Side-chain replacements in a nanobody against a cystatin-B-like protein

The target was the cystatin-B-like protein of Misgurnus anguillicaudatus.

Target sequence: MASNWSSEKEATPEIQEICNRMKPFAEGSVGLTFSVFIAKQYIFQFNEDTHKMKYSIRVQGQDYYIHLEVAKSPVEELKFINCLLPRTADDPLPHF

Starting nanobody, numbered sequentially along the chain: DVQLVESGGGLVQAGGSLGLSCAASGTIYNPEAMGWYRQAPGKQREMVATSFSNGRIIYADSAKGRFTISRDNAKNTVYLQMNSLKPEDTAVYYCNYAYQLRGGPQPFYWGQGTQVTVSS

Modelled complex:
């Protein structure tokens, strides 16, 4: 059975804040600097046993989209997982 | 490992044209995207054009209508035809191969760059 990921949701200010905190890690991972970094949509998965949250976020850049993968747990507040670029608006958000 | 080598850079007058190519050496597995980025003096590296494996192409606004990306999959080579060049196009041009692998960090390869200088 596939993972229990949510449907796509529109970004909230809380999701944008996650993106802002992860931005330097994303930039470092690909060797780029993002002048535009606006959260658009996301999906999430919550593990009831570990209380671990995973976010897969569509971020709008200047000329392309970025898929940002972030995890959160009770012990480690936020952790950068991966940055996928370039993407288009039509590319589905990855499960991970 | 993968090494990307750009060629075709040089000095050209404003209004002129220049063709860039990028050849990959080593083991190349089907990249999700082949693209061109550029970095002008004192500026950050920015995307110019990207060709996706599914045939989709995106261009930066600064390149639309003047630049054309194309690829030769048999040669693992990506090209950038630059027309109507302006002094603002002066930069080091880098090719980029991006892979999408499930689970874990995505490989993201840069070439060494080729200088393009557009004189007024």

All structures and effects on binding were computed predictions, presumably reasonable but not measured.

The first variant carried A33->M in CDR1 and F52->Y in CDR2. The predicted consequence was preserved binding relative to the reference, the best design so far and here the starting nanobody. Binder A33 had grazed target P86, whereas methionine lay against target L85. Binder F52 had rested on target P86 and T88, whereas tyrosine hydrogen-bonded to the P86 backbone. Gains and losses may have balanced, and neither replacement was kept.

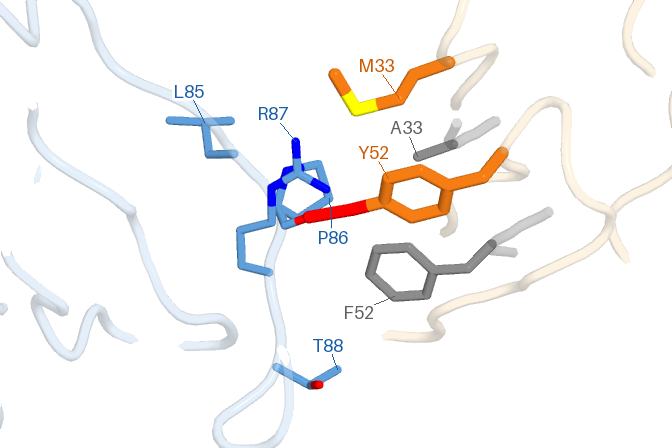
A33->M and F52->Y beside target L85, P86, R87 and T88, with old side chains gray, new ones orange and target residues blue. Dashes in these pictures mark polar contacts in a single prediction; the description keeps to bonds found in a majority of the models.

For predicted binding to the target, R56->F in CDR2 was very harmful. The arginine had leaned on target T88, hydrogen-bonded to it and formed a salt bridge with target D90. The variant could not be placed reliably on the target, so its contacts were unknown, but a phenyl ring can supply neither polar interaction. R56 stayed.

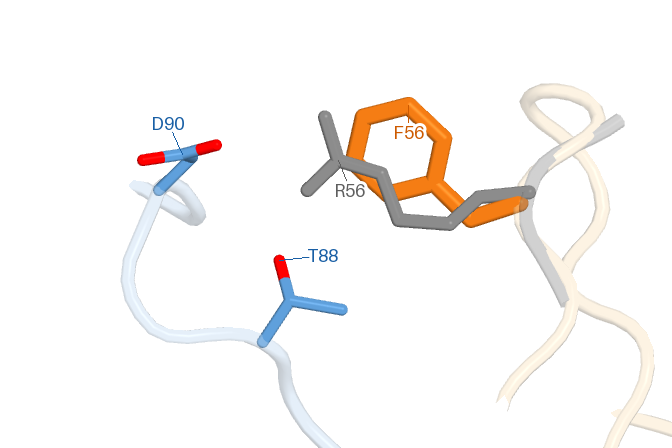
R56->F overlaid on the reference pose, with target T88 and D90.

The pair F52->H and R56->M was computed to be strongly unfavorable for binding. Histidine kept the contact with target P86 but not T88. Methionine still touched target T88, but lacked the hydrogen bond and the salt bridge to target D90. Losing these polar links was a plausible cause, although this variant alone could not apportion the damage. Both replacements were discarded.

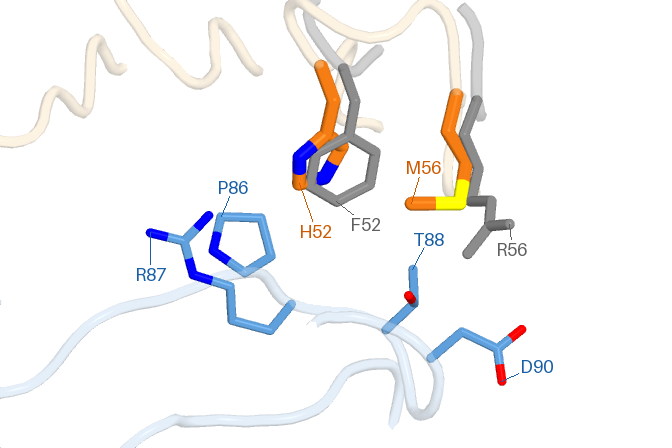
F52->H and R56->M with target P86, R87, T88 and D90.

With I58->G in CDR2, the complex was expected to be much less stable. The isoleucine had made only light contact with target D63, Y64, P86 and T88, and the variant had no dependable binding pose. Glycine removes the side chain and frees the backbone, so it may have left a cavity or loosened CDR2. The reference was unchanged.

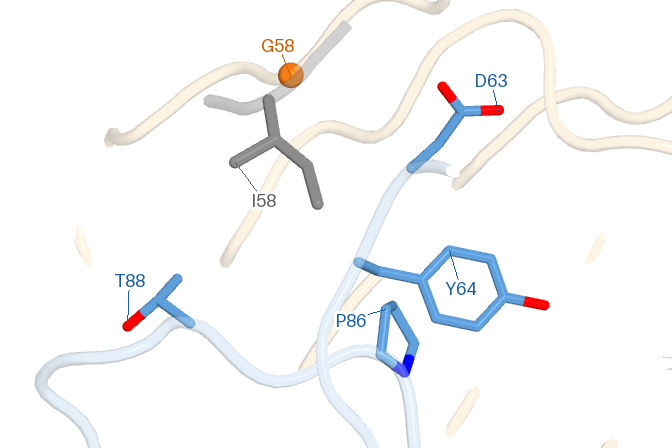
I58->G among target D63, Y64, P86 and T88.

Judged against the reference, the variant with G104->Q and Q106->R in CDR3 had a modelled hold that was neither firmer nor looser. A backbone hydrogen bond from binder G104 to target N82 gave way to a glancing contact. Binder Q106 had lain against target L84, whereas arginine found no lasting partner. These contacts appeared dispensable, but the pair offered no advantage and was dropped.

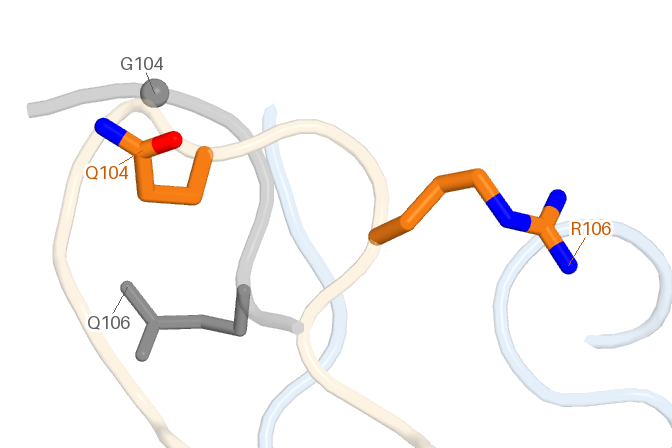
G104->Q and Q106->R, with the earlier binder overlaid on the new pose and no target residue near enough to draw.

The predicted consequence of A33->R with A98->M in CDR3 was weakened binding. Binder R33 hydrogen-bonded to the backbone of target L85 but brought its positive charge near target R87. Binder M98, like the alanine, only brushed target L85. Binder F52 and R56 also lost their packing against target T88. Repulsion or crowding could have been responsible, though neither replacement was tested alone. Neither was adopted.

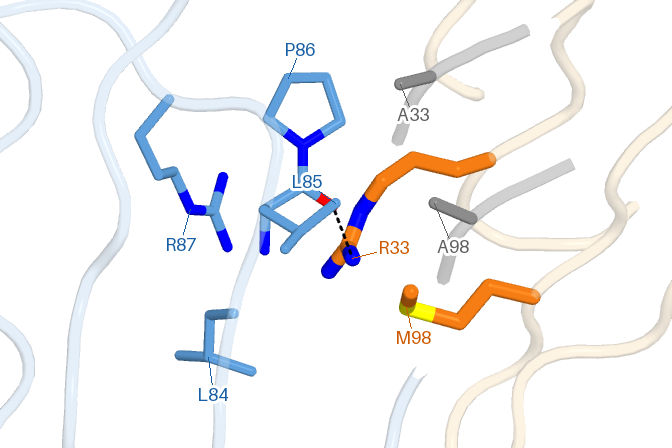
A33->R and A98->M beside target L84, L85, P86 and R87.

For modelled binding, I58->Q was very harmful. In place of the light contacts of isoleucine, glutamine made a hydrogen bond to the backbone of target D63. However, binder M47 lost its packing against target D63, as did binder F52 against target T88. The new bond apparently could not substitute for a compact hydrophobic side chain, and I58 was retained.

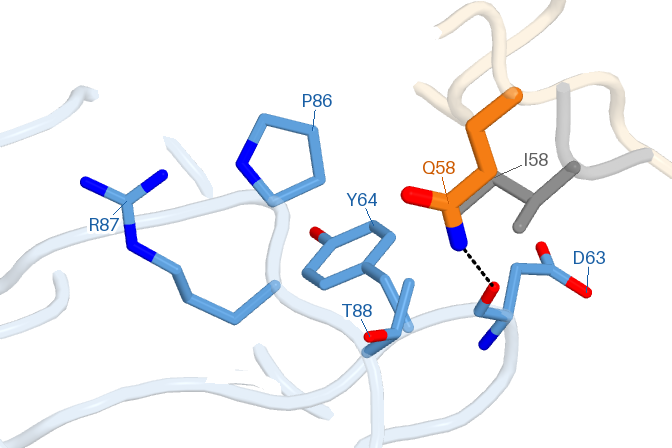
I58->Q with target D63, Y64, P86 and T88.

Combining I58->D with P105->Q in CDR3 was predicted to be strongly unfavorable for binding. Aspartate grazed only target T88, while glutamine brushed target N82 as proline had. Target T88 lost both its hydrogen bond from binder R56 and its packing with binder F52. The earlier variants cast suspicion on position 58, but a cost from P105->Q could not be excluded. The pair was set aside.

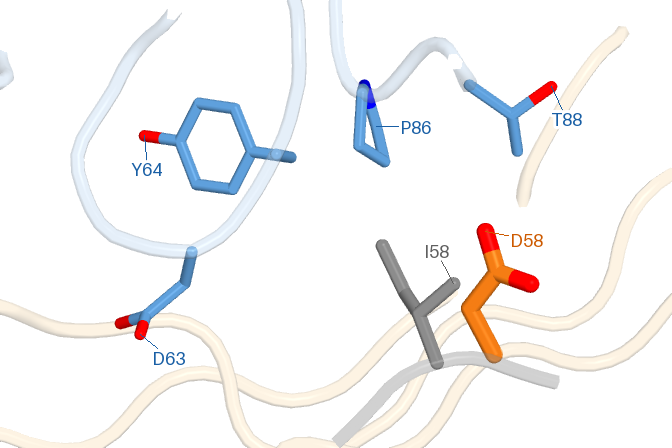
I58->D with target D63, Y64, P86 and T88.

With F52->H alone, the complex was expected to be less stable. Histidine stayed against target P86 and hydrogen-bonded to its backbone, but gave up target T88, which binder I58 now contacted more closely. The smaller, more polar ring probably covered this surface less well, and F52 was kept. The penalty was milder than with R56->M alongside, suggesting that the loss of arginine had carried its own cost.

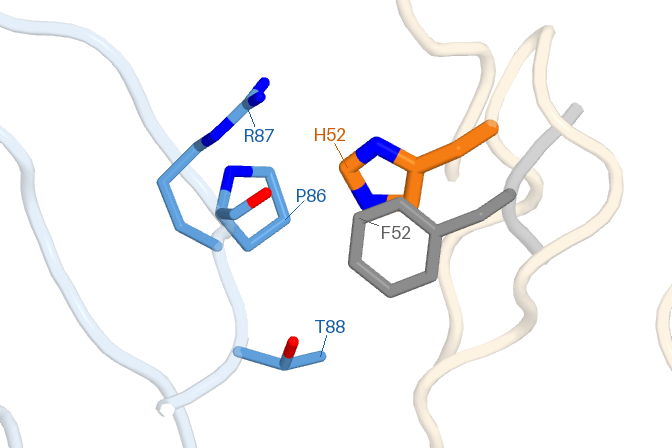
F52->H beside target P86, R87 and T88.

Judged against the reference, the variant with T50->R in CDR2 had a far looser predicted hold. The threonine had sat against the ring of target P86. No trustworthy pose emerged with arginine, whose long, charged side chain may not have fitted there. The replacement was rejected.

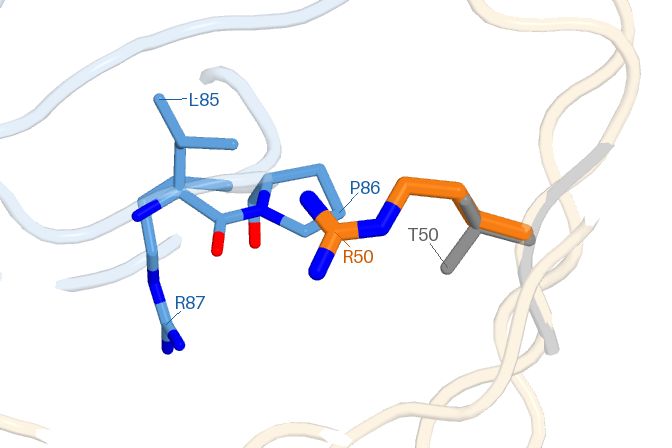
T50->R overlaid on the reference pose, with target L85, P86 and R87.

The computed consequence of T50->D was greatly weakened binding. Again the pose was uncertain, leaving no new contacts to compare with the packing of threonine against target P86. Since a short acid and a long base both fared badly, charge of either sign seemed unwelcome beside the nonpolar proline ring. T50 remained.

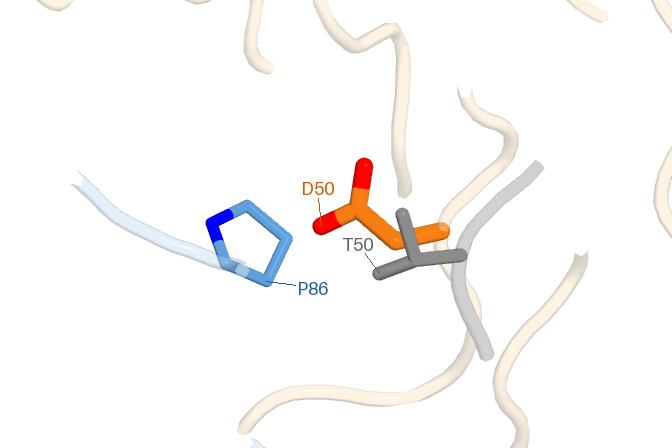
T50->D beside target P86.

For predicted binding to the target, R102->P in CDR3 was beneficial. The arginine had lacked a consistent partner, whereas proline settled against target P94. Binder Q100 gained hydrogen bonds to the backbone of target L85 and P86, and the backbone of binder L101 gained one to target N82, although binder Q106 left target L84. Proline restricts the backbone and may have held the loop in a useful shape. This variant became the reference.

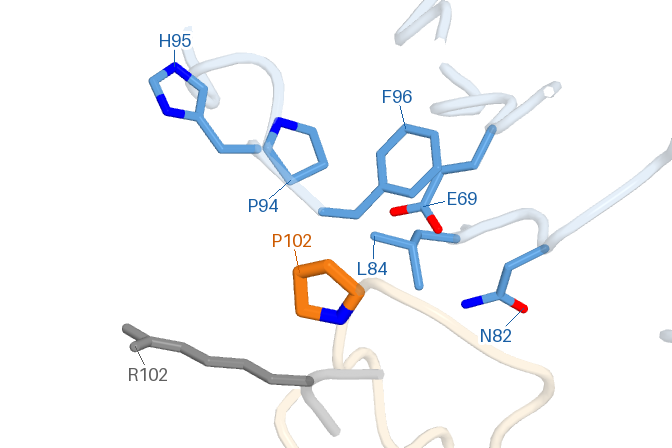
R102->P near target N82, L84, P94 and F96, with the earlier binder overlaid on the new pose.

On this new reference, I58->N was modelled as strongly unfavorable for binding. Of the target residues that isoleucine had brushed, asparagine reached only D63, and it was not kept. As with the other replacements here, the likely loss was hydrophobic bulk, whose importance the faint contacts alone did not reveal.

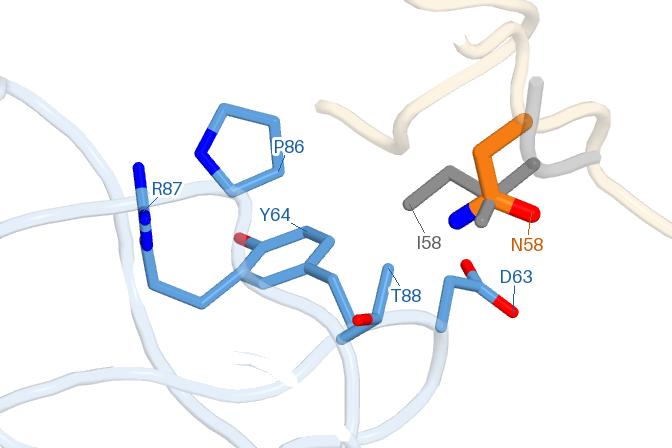
I58->N among target D63, Y64, P86 and T88.

Once the binder acquired F108->Y in CDR3, the complex was expected to be more stable. The ring still lay against target V30 and L85, and tyrosine added hydrogen bonds to the backbone of target C83 and L85. Its hydroxyl presumably satisfied nearby backbone groups without sacrificing hydrophobic contact. A salt bridge between binder E32 and target R87 was lost, but Y108 joined P102 in the reference.

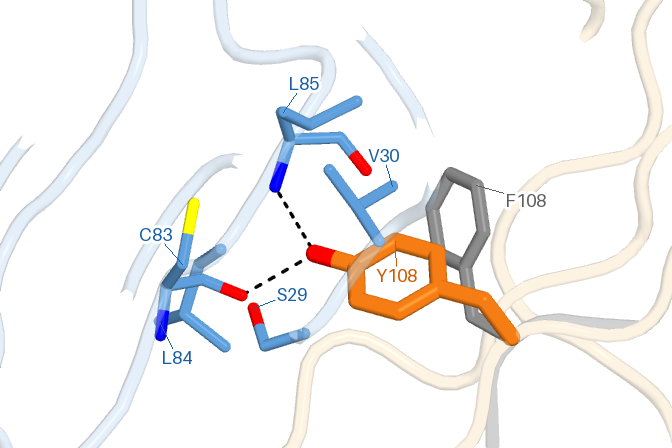
F108->Y with target S29, V30, C83, L84 and L85.

Judged against that reference, the variant with L101->D in CDR3 had a looser computed hold. Either residue hydrogen-bonded through its own backbone to target N82, and the salt bridge from binder E32 to target R87 returned. The contacts therefore did not explain the decline. L101 was retained.

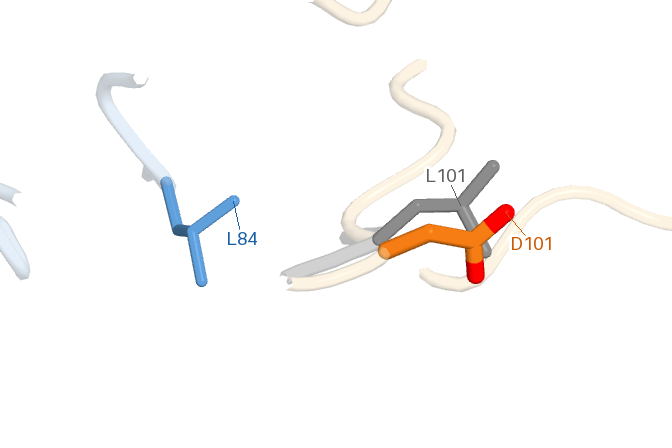
L101->D beside target L84.

The predicted consequence of A33->N with P107->K in CDR3 was strengthened binding. Where alanine had grazed target P86, asparagine hydrogen-bonded to the backbone of target L85, as arginine had done, but without adding a charge near target R87. Neither residue at binder position 107 made lasting contact with the target. Binder E32 regained its salt bridge to target R87, and binder Q44 gained hydrogen bonds to target S35, while some framework packing against target L32 and D63 disappeared. Neither replacement could be credited separately, and both were carried forward.

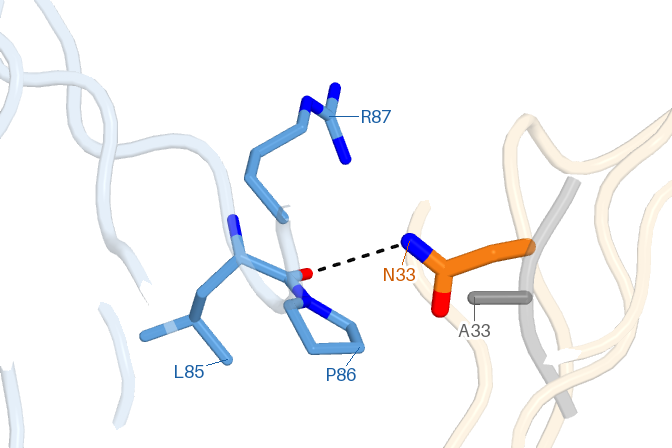
A33->N beside target L85, P86 and R87.

The best design overall thus carried A33->N, R102->P, P107->K and F108->Y. It was predicted to bind far better than the starting nanobody, with a confidently modelled interface.

Final sequence: DVQLVESGGGLVQAGGSLGLSCAASGTIYNPENMGWYRQAPGKQREMVATSFSNGRIIYADSAKGRFTISRDNAKNTVYLQMNSLKPEDTAVYYCNYAYQLPGGPQKYYWGQGTQVTVSS

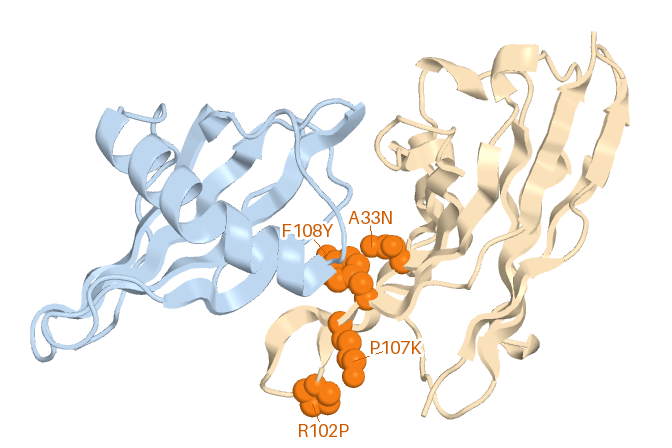
The whole final complex, with the target pale blue, the binder pale orange and side chains differing from the start as orange spheres.

Taken together, the predictions favored a binder that surrounded target P86 with uncharged side chains: M47, a small threonine at 50, a branched hydrophobic isoleucine at 58 and phenylalanine at 52, where tyrosine was tolerated alongside A33->M. They favored arginine at binder position 56, paired with target D90 at the start and D91 at the end. Along target N82 to L85, they favored packing combined with hydrogen bonds to the backbone, most clearly from binder Y108 and possibly from N33, which was tested only with K107. Proline suited binder position 102, perhaps through loop shape, since its contact with target P94 did not persist in the final model. Binder framework residues completed the interface, with R45 and W110 against target L32, Y37 against target Y64 and Q44 at target S35.

The predictions disfavored charge at binder position 50, glycine or polar residues at 58, histidine at 52, nonpolar substitutes for R56, aspartate at 101 and the combination of R33 with M98. New hydrogen bonds appeared most useful when the hydrophobic side chains around target L85 and P86 kept their bulk.